Swaps at an antibody Fv interface with a SnoaL-like domain-containing protein

Target, SnoaL-like domain-containing protein: MSLYAKIKAAEDSRDVDAYLACLHDDFVFVRHQSGTEVTKAEWAPTVTAMMESSALEISKQRCLYENDDIMIEHQFMKFADGTSEAVLVVNHIKDGKIIRVETGATPIK
Starting antibody Fv, VH then VL: VH: QVQLQQPGAELVKPGASVKLSCKASGYNFKSNFTNWVKQRPGQGLEWIGNVYPKFNFYNYNEKFKNKATLTVDTSSSTAYMQLSSLTSDDSAFYYCVRGTIAIPDYWGQGTLVTVSA VL: EIVMTQAAPSVPVTPGESVSISCRSSKSLKDDLPFLYLNWFLQRPGQSPQLLIYRISNRASGVPDRFSGSGSETAFTLRTSRVEAEDVGVYYCMQNFETPYTFGSGTKLELK

Computed backbone of the complex, before any changes:
């Protein structure tokens, strides 16, 4: 099963532990505005909030490319503050797990 | 029903250590964060750190890294915080809090630690 | 670390008045990940803090609709349109946007 399929299954079932198991121990999320890195342990509360209902709406999620080193998604997100974005998500892969996430986003007016 | 049980008070001497407990029930303790928050009497709130037992995540506020040690016992669904080298500045309420400190909001009743000679 | 500032340490009120409590962050809380954000708590005398508002503007379960929250990036406001006697206590803003999580110094709502 592809890493995208595992992640999508965890998201669809709102399974926090299954999602976290897809992340490498050295995982970081890169905040695109500041360039700061969020560790796996610091990211986990965000994942908990994401899996709770109404925290985030994701639609039209697609895997654009995947190999052993990288998985790229495109999706639309509606955030808790009422703003919406089209989001490109770049997942870097190591040892079959996501080790680094970078994003680019375009506001939807 | 979600509960976080803490002892009401601990009286300790300067220089000693104390180990505070927070017994969780009514939810999956292993797959949730437990947070610790300090409140000195008549003062504001300070986040100390948290733990996620299943993945062994420990996050500490740098201010408390040399004061507090967080541990868990998953067989009893109990979180612990040990405070070391106690001084009068450590006299405070200490709360355990489930999750992300916001939603869902499940706070223990707090343990009042009193450090006196 | 993100510093949360509540400039007013206390606000005297008469029941039925409208009241606003302000909070400012030293850093923008708006990013590509607005899942954890700015929250408001009420601590009544002798009690643990109680969540009122999460993620800027969402009322917690059981919180009266006279409470509302607003704000963006660095400036946030909690408002109650009709103060009642049970609203007395200390109001704290708190960010859980990034660790260490931090609280404002509190604003005490007092009956005149």
């Amino acid at each position: 099963m592809s890493l995208y399929a595992k992640i999508k299954a965890a998201e669809d079932s709102r399974d926090v532990d299954a999602y976290l198991a897809c992340l490498h121990d050295d995982f970081v999320f890169v905040r695109h505005q500041s360039g700061t890195e969020v560790t796996k342990a610091e990211w986990a509360p965000t994942v908990t909030a994401m899996m709770e209902s109404s925290a985030l709406e994701i639609s039209k999620q697609r895997c654009l490319y995947e190999n052993d080193d990288i998985m790229i998604e495109h999706q639309f997100m509606k955030f808790a503050d009422g703003t919406s974005e089209a989001v490109l998500v770049v997942n870097h892969i190591k040892d079959g797990k996501i080790i680094r996430v970078e994003t680019g986003a375009t506001p939807i007016k | 029903q979600v509960q976080l049980q803490q002892p009401g008070a601990e009286l300790v001497k300067p220089g000693a250590s104390v180990k505070l407990s927070c017994k969780a029930s009514g939810y999956n303790f292993k797959s949730n964060f437990t947070n610790w928050v300090k409140q000195r009497p008549g003062q504001g709130l300070e986040w100390i750190g948290n733990v996620y037992p299943k993945f062994n995540f420990y996050n500490y506020n740098e201010k408390f890294k040399n004061k507090a040690t967080l541990t868990v016992d998953t067989s009893s669904s109990t979180a612990y915080m040990q405070l070391s080298s106690l001084t009068s500045d450590d006299s405070a309420f200490y709360y355990c809090v489930r999750g992300t400190i916001a939603i869902p909001d499940y706070w223990g009743q707090g343990t009042l630690v009193t450090v006196s000679a | 670390e993100i510093v949360m500032t509540q400039a007013a340490p206390s606000v005297p009120v008469t029941p039925g008045e409208s009241v606003s409590i302000s909070c400012r962050s030293s850093k923008s809380l708006k990013d590509d990940l607005p899942f954890l954000y700015l929250n408001w708590f009420l601590q009544r005398p002798g009690q643990s803090p109680q969540l009122l508002i999460y993620r800027i503007s969402n009322r917690a379960s059981g919180v009266p609709d006279r409470f509302s929250g607003s704000g963006s990036e660095t400036a946030f406001t909690l408002r109650t349109s009709r103060v009642e006697a049970e609203d007395v206590g200390v109001y704290y803003c708190m960010q859980n946007f990034e660790t260490p999580y931090t609280f404002g110094s509190g604003t005490k709502l007092e009956l005149k």

Every structure and every binding outcome here is computed; nothing was measured in an assay. Residues are numbered sequentially along each chain.

The site combines target helices, strands and loops. VH faces mainly the helices, around D17, L20 and A21 and from K40 to P45. VL faces mainly the strands and loops, including F29, R31, H32 and F79. The surface is mixed: nonpolar patches sit beside acidic D17 and E42 and basic K40 and R31. Each mutant below is compared with the parent sequence, meaning the best design so far.

1. Problem: What happens when CDR-H2 trades an aromatic for a smaller aliphatic and CDR-L1 trades one for a positive charge, in VH F55L/VL F35R? Solution: The pair is predicted to diminish binding sharply, so the parent sequence stays. There, VH F55 packs against target D17, L20 and A21, while VL F35 only grazes A49 and M50. The mutant's pose is too uncertain to read contacts from. Placing a charge near nonpolar M50 may contribute, but the swaps are not separated.

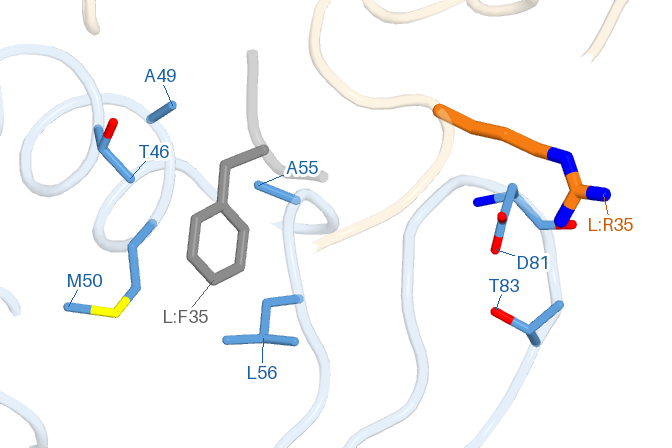
Close-up of VL F35R laid onto the earlier design's pose, near target A49, M50 and D81, with the old side chain gray, the new one orange and target residues blue. Only one of the repeated predictions is pictured each time, with dashes for its possible hydrogen bonds; the description keeps to bonds found in a majority of the models.

2. Problem: Can CDR-H2 and CDR-L1 each exchange an aromatic for a basic residue, as in VH F57K/VL Y37R? Solution: The modelled interface deteriorates badly, and the parent sequence is kept. VH F57 lies on target K40, A41 and A44; VL Y37 has no lasting target contact. No reliable mutant pose emerges. A lysine at 57 would probably be repelled by K40, though the arginine could also be at fault.

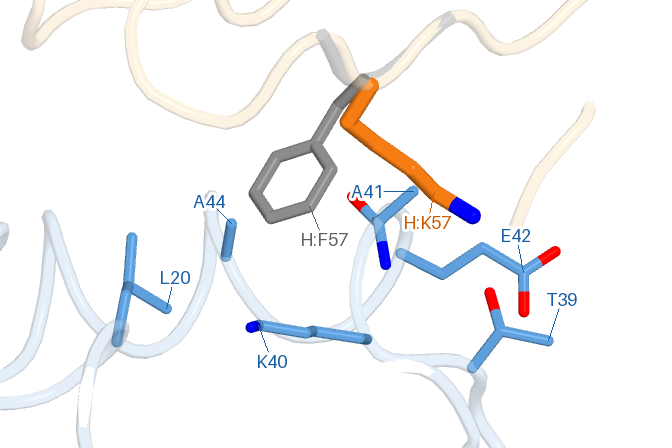
Close-up of VH F57K laid onto the earlier design's pose, near target K40, A41 and A44.

3. Problem: What if CDR-L1 loses a positive charge while CDR-L3 gains one, through VL K30T/T99R? Solution: This mutant is predicted to bind far less well, and neither swap is carried forward. In the parent sequence K30 just brushes target Q33, whereas T99 hydrogen-bonds to E42. The mutant's contacts cannot be trusted. Arginine's opposite charge to E42 evidently does not rescue the pair, and the contacts do not say why.

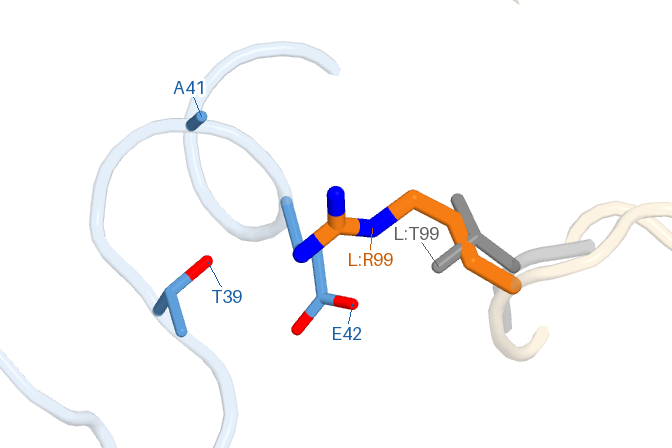
Close-up of VL T99R laid onto the earlier design's pose, near target T39, A41 and E42.

4. Problem: Does a flexible side chain in CDR-H1 work alongside a much larger aromatic in CDR-L1, in VH F33M/VL L33W? Solution: Binding is predicted to diminish, leaving the parent sequence in place. VH F33 packs on target A44 and P45; M33 keeps only P45. VL W33 retains F29 and W43 and adds M50, M77, F79, V87 and T103. Yet VH S31 loses its hydrogen bond to D17, F55 loses A21 and T100 loses P45. The bulky tryptophan may gain its contacts at the expense of the VH side.

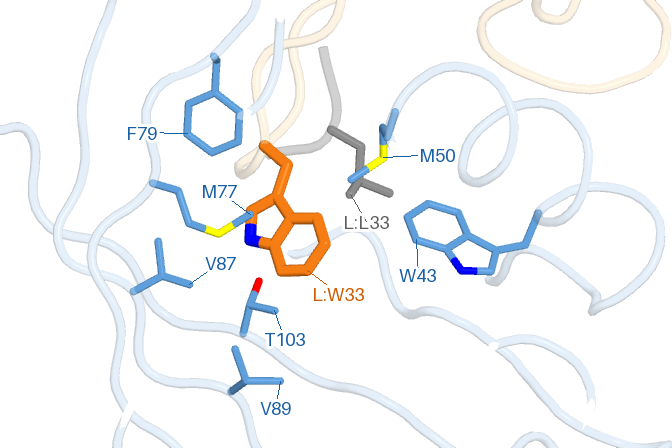
Close-up of VL L33W, with target W43, M50, F79 and T103 among the residues drawn.

5. Problem: How does the interface respond when CDR-H2 gives up a positive charge and CDR-L3 takes on a negative one, in VH K54Y/VL F97E? Solution: It deteriorates in the model, so both swaps are dropped. VH K54 forms a salt bridge with target D17, and Y54 keeps only the packing. VL F97 packs on R31 and hydrogen-bonds to it through its backbone; E97 replaces both with a salt bridge. Losing the charge pair at D17 is a likely cost, but the two effects are not isolated.

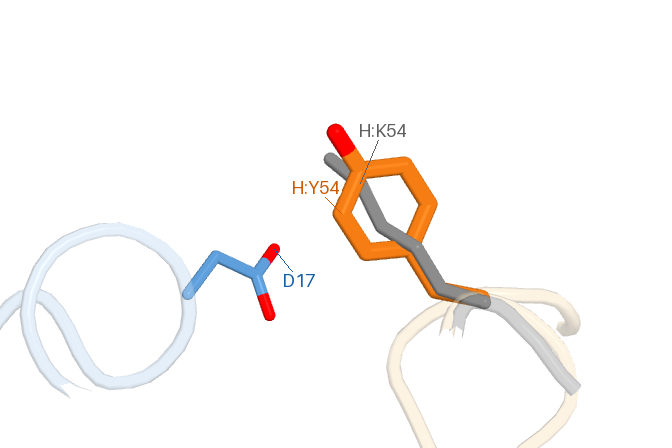
Close-up of VH K54Y beside target D17.

6. Problem: Might one aromatic replace another in CDR-H2 while an aromatic replaces an acid in CDR-L1, as in VH F57Y/VL D32F? Solution: The mutant is predicted to diminish binding, and the parent sequence remains. VH Y57 still covers target K40, A41 and A44. VL D32 packs on F29 and H32 and hydrogen-bonds to H32, including its backbone; F32 packs on F29, M77, V87 and T103 instead. VH F55 also loses A21. Phenylalanine's inability to replace the acid's polar contacts is a plausible reason.

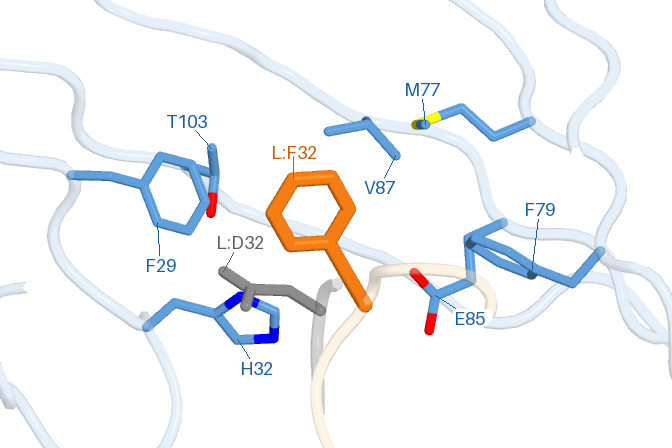
Close-up of VL D32F, with target F29, H32, M77, V87 and T103 among the residues drawn.

7. Problem: Is CDR-L1 sensitive to exchanges among nonpolar residues, as in VL P34L/L36I? Solution: Predicted binding is about unchanged, and the parent sequence is retained. L34 packs on target F79 just as P34 does, and the slight touch of L36 on T46 disappears. In VH, I101 gains T48 and E52 and A102 gains P45, while N59 loses its contacts with A41 and T100 loses P45. These gains and losses may roughly cancel.

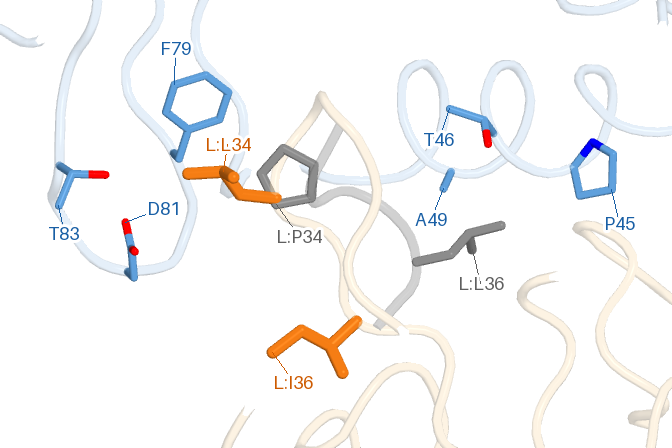
Close-up of VL P34L/L36I, with target P45, T46, A49 and F79 among the residues drawn.

8. Problem: What follows from shrinking two side chains, one in CDR-H3 and one in CDR-L1, with VH I101G/VL L33V? Solution: The pair is predicted to boost binding, and both swaps join the parent sequence. VH I101 has no steady target contact, and G101 lightly touches P45 and A49. VL L33 packs on F29 and W43, whereas V33 packs on M50 and F79. VH T100 loses P45. The smaller valine perhaps suits this nonpolar pocket better, but the gain cannot be assigned to either swap.

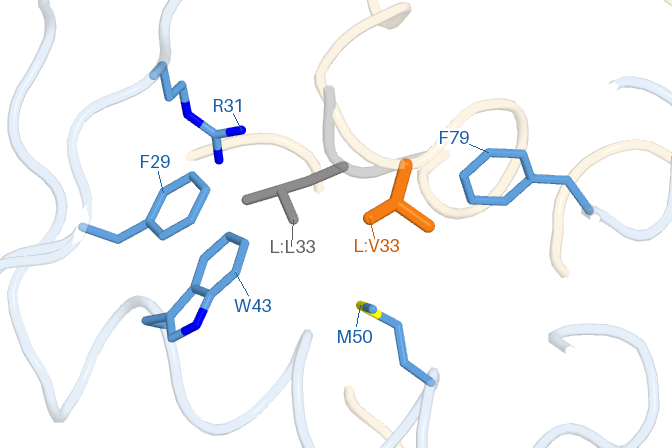
Close-up of VL L33V, with target F29, W43, M50 and F79 among the residues drawn.

9. Problem: Can CDR-H2 take a smaller nonpolar residue while CDR-L1 lengthens an acid, in VH F57L/VL D32E? Solution: The modelled interface improves, and both swaps are carried forward. VH L57 keeps target K40 and A41 but gives up the L20 and A44 contacts of F57. VL D32 packs on and hydrogen-bonds to H32; E32 also packs on F29 and R31, forms a salt bridge with R31 and hydrogen-bonds to the backbone of H32. The longer acid's charge pairing with R31 is a likely benefit.

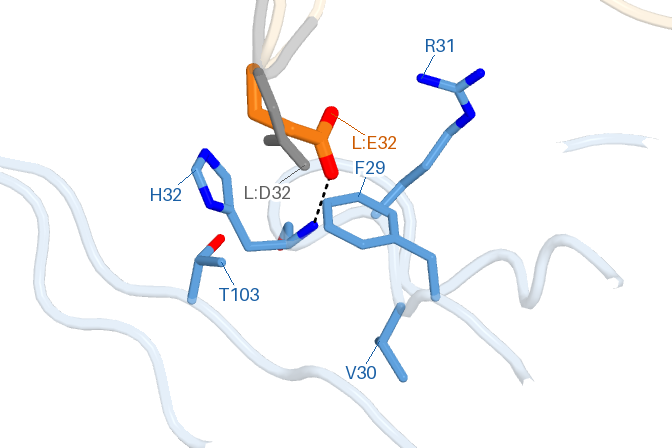
Close-up of VL D32E, with target F29, R31 and H32 among the residues drawn.

10. Problem: Does CDR-H2 accept an added hydroxyl and an added negative charge together, in VH F55Y/N59D? Solution: Binding is predicted to fall sharply; the parent sequence holds. F55 packs on target D17, L20 and A21, while N59 hydrogen-bonds to the backbone of A41 and packs on A41 and E42. The mutant offers no dependable pose. An aspartate near E42 would bring like charges together, a possible but unisolated cause.

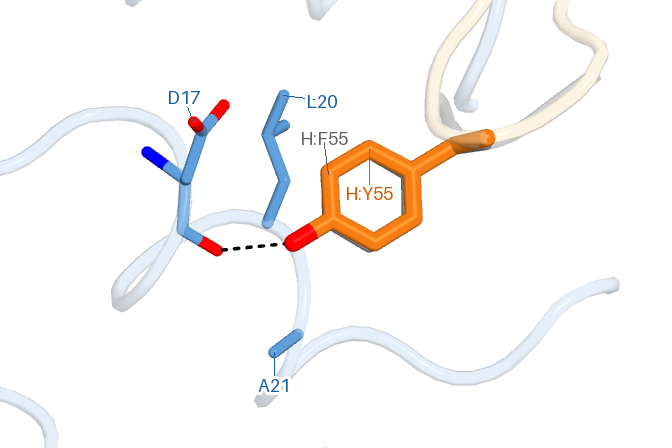
Close-up of VH F55Y near target D17, L20 and A21.

11. Problem: What if the same CDR-H2 tyrosine is combined with a larger aromatic in CDR-L1, as VH F55Y/VL F35W? Solution: The modelled interface again deteriorates severely, and neither swap is kept. Y55 still packs on target D17, L20 and A21 and adds a hydrogen bond to the backbone of D17. W35 extends the M50 and L56 packing of F35 to A49, S53, A55 and A80. VH A102 shifts from T48 to P45. These contacts do not explain the large drop.

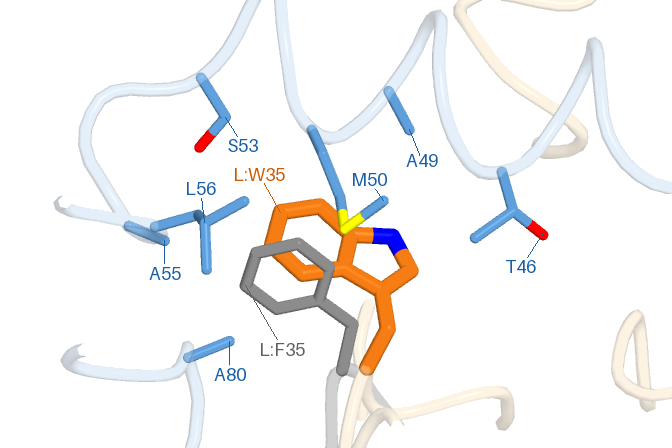
Close-up of VL F35W, with target A49, M50, S53, A55 and L56 among the residues drawn.

12. Problem: Could CDR-L1 lose an aromatic while CDR-L3 gains one, through VL Y37L/T99H? Solution: This mutant is predicted to diminish binding, so the parent sequence continues. Y37's faint touches on target T46 and A49 vanish. T99 hydrogen-bonds to E42, but H99 only packs there. F35 and L36 gain contacts, while F97 no longer packs on R31 and VH A102 no longer packs on T48. The lost polar contact at E42 may matter.

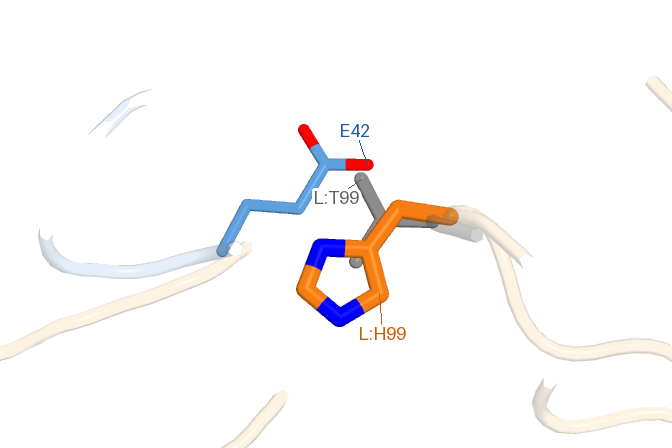
Close-up of VL T99H beside target E42.

13. Problem: Is there room for more nonpolar bulk in both third loops, CDR-H3 and CDR-L3, with VH A102L/VL T99V? Solution: Yes: binding is predicted to improve, and both swaps enter the parent sequence. VH A102 packs on target T48, while L102 packs on P45, T46 and A49. VL V99 packs on E42 and hydrogen-bonds to it through its backbone, replacing T99's hydrogen bond. Leucine's greater nonpolar surface probably helps, though the pair shares the credit.

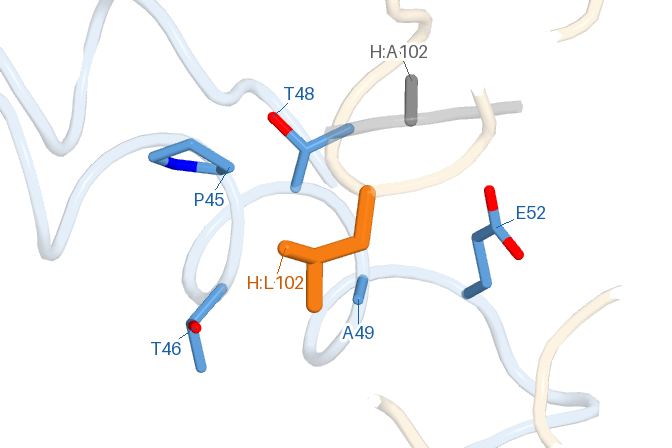
Close-up of VH A102L, with target P45, T46, T48 and A49 among the residues drawn.

14. Problem: What happens if CDR-H2 and CDR-L1 both surrender aromatics, in VH F55T/VL Y37L? Solution: Predicted binding drops steeply, and the parent sequence is unchanged. VH F55 packs on target D17, L20 and A21; T55 merely grazes L20. VL Y37's hydrogen bond to T46 disappears. VH S31 also loses its bond to D17, and VL E32 its salt bridge with R31. Small, polar threonine likely leaves too little nonpolar contact.

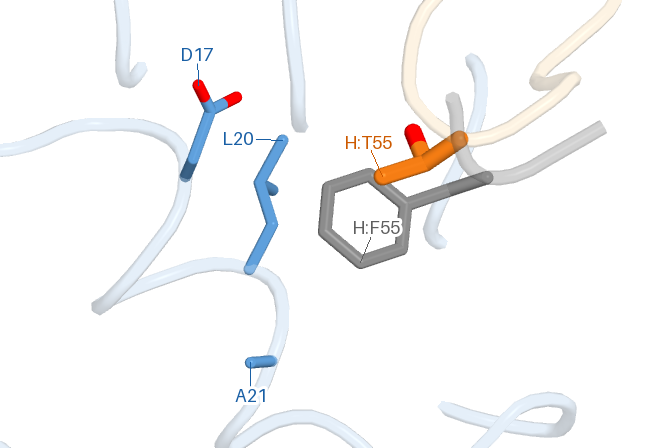
Close-up of VH F55T near target D17, L20 and A21.

15. Problem: How do tyrosines fare in place of phenylalanines in CDR-H2 and CDR-L3, as VH F55Y/VL F97Y? Solution: The modelled interface deteriorates markedly, and both swaps are rejected. Y55 hydrogen-bonds to the backbone of target D17 and packs on D17 and L20, but loses A21. Y97 preserves the packing and backbone hydrogen bond that F97 makes with R31. So modest a change in contacts does not account for the size of the loss.

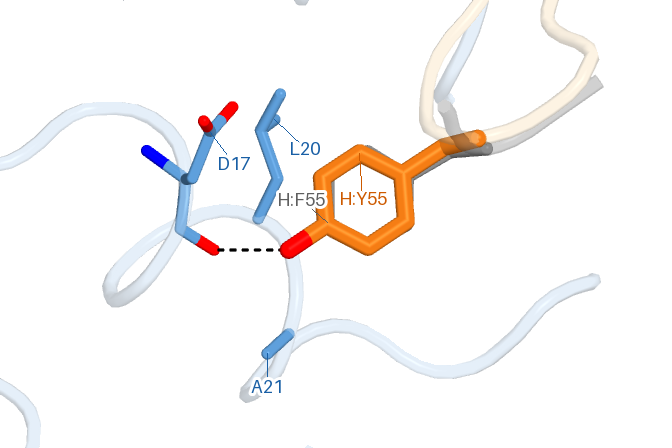
Close-up of VH F55Y near target D17, L20 and A21.

16. Problem: Will an aliphatic in CDR-L1 pair well with an acid in CDR-L3, in VL F35L/F97E? Solution: Binding is predicted to diminish, and the parent sequence stands. F35 packs on target D81, while L35 moves to A49 and M50. E97 gains a salt bridge with R31 but loses F97's packing and backbone hydrogen bond. K30 gains a salt bridge with D81, yet E32 loses F29 and VH L102 loses T46. The new charge pairs apparently do not repay the losses.

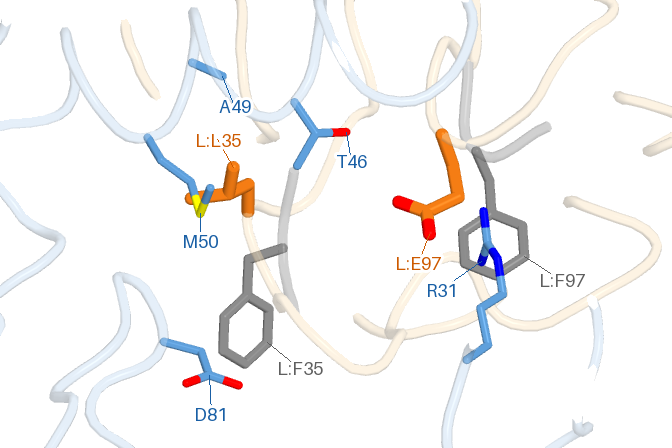
Close-up of VL F35L/F97E, with target R31, A49, M50 and D81 among the residues drawn.

17. Problem: Can CDR-H2 take a still smaller aliphatic while CDR-L3 returns to its original threonine, with VH L57V/VL V99T? Solution: The mutant is predicted to bind far more weakly, so L57 and V99 both stay. L57 packs on target K40 and A41; V99 packs on E42 and hydrogen-bonds to it through its backbone. No mutant pose is firm enough to interpret. Valine's shorter reach is one possible cause, but the reversal at 99 is another.

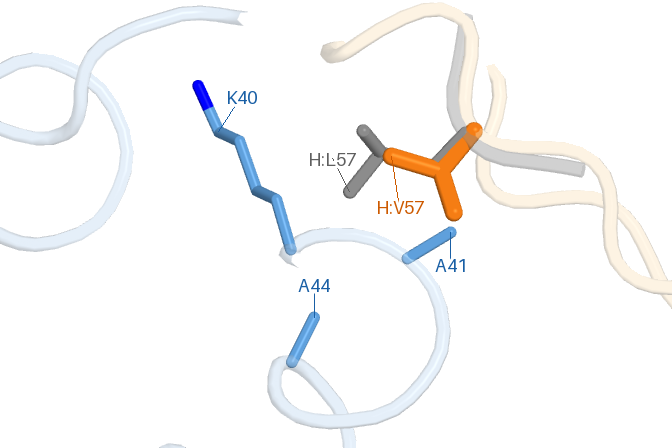
Close-up of VH L57V laid onto the earlier design's pose, near target K40, A41 and A44.

18. Problem: Does a positive charge in CDR-H2 suit the site when CDR-H3 also changes the shape of an aliphatic, in VH F55K/L102I? Solution: Predicted binding is sharply diminished, and the parent sequence is kept. K55 packs on target D17 and L20 but loses A21, with no salt bridge to D17. I102 keeps P45 and A49 and loses T46. VH S31 loses its hydrogen bond to D17. Charged lysine is probably a poor substitute for phenylalanine's nonpolar surface.

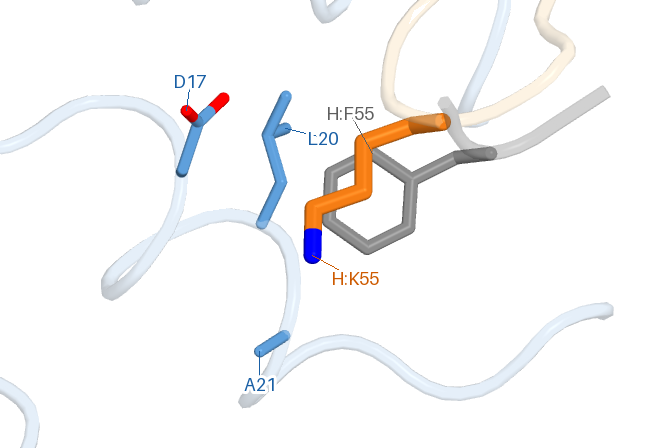
Close-up of VH F55K near target D17, L20 and A21.

The overall best design carries VH F57L/I101G/A102L and VL D32E/L33V/T99V, and is predicted to bind far better than the start.

Final antibody Fv, VH then VL: VH: QVQLQQPGAELVKPGASVKLSCKASGYNFKSNFTNWVKQRPGQGLEWIGNVYPKFNLYNYNEKFKNKATLTVDTSSSTAYMQLSSLTSDDSAFYYCVRGTGLIPDYWGQGTLVTVSA VL: EIVMTQAAPSVPVTPGESVSISCRSSKSLKDEVPFLYLNWFLQRPGQSPQLLIYRISNRASGVPDRFSGSGSETAFTLRTSRVEAEDVGVYYCMQNFEVPYTFGSGTKLELK

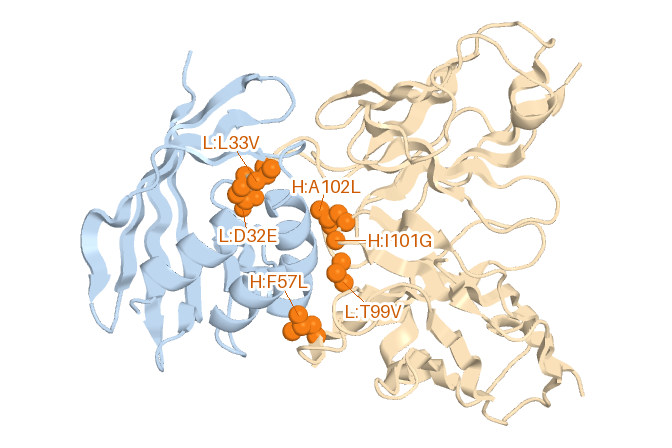
The whole final complex, with the target pale blue, the binder pale orange and the side chains that differ from the start shown as orange spheres.

What does this target want from a binder? On the VH side, the predictions favor phenylalanine at 55, against D17, L20 and A21. Leucine, tyrosine, threonine and lysine all accompany large losses, and tyrosine does so with three different partners. Lysine at 54 suits acidic D17. Position 57 favors a nonpolar side chain over K40 and A41: leucine appears in an improved pair, while lysine, tyrosine and valine appear in weaker ones. At 102, leucine over P45, T46 and A49 is favored, with isoleucine less promising.

On the VL side, an acid at 32 suits R31 and H32, with glutamate favored over aspartate and phenylalanine doing poorly. Position 33 favors compact valine over bulky tryptophan. Phenylalanine at 97 is best kept beside R31, since glutamate and tyrosine both come with losses. Valine at 99 is favored beside E42 over threonine, histidine or arginine. Phenylalanine at 35 and tyrosine at 37 are also safer left alone.

The predictions therefore advise against placing charge on nonpolar contacts, or judging a swap by its number of new contacts alone. Because every mutant carries two swaps, these single-position lessons remain tentative.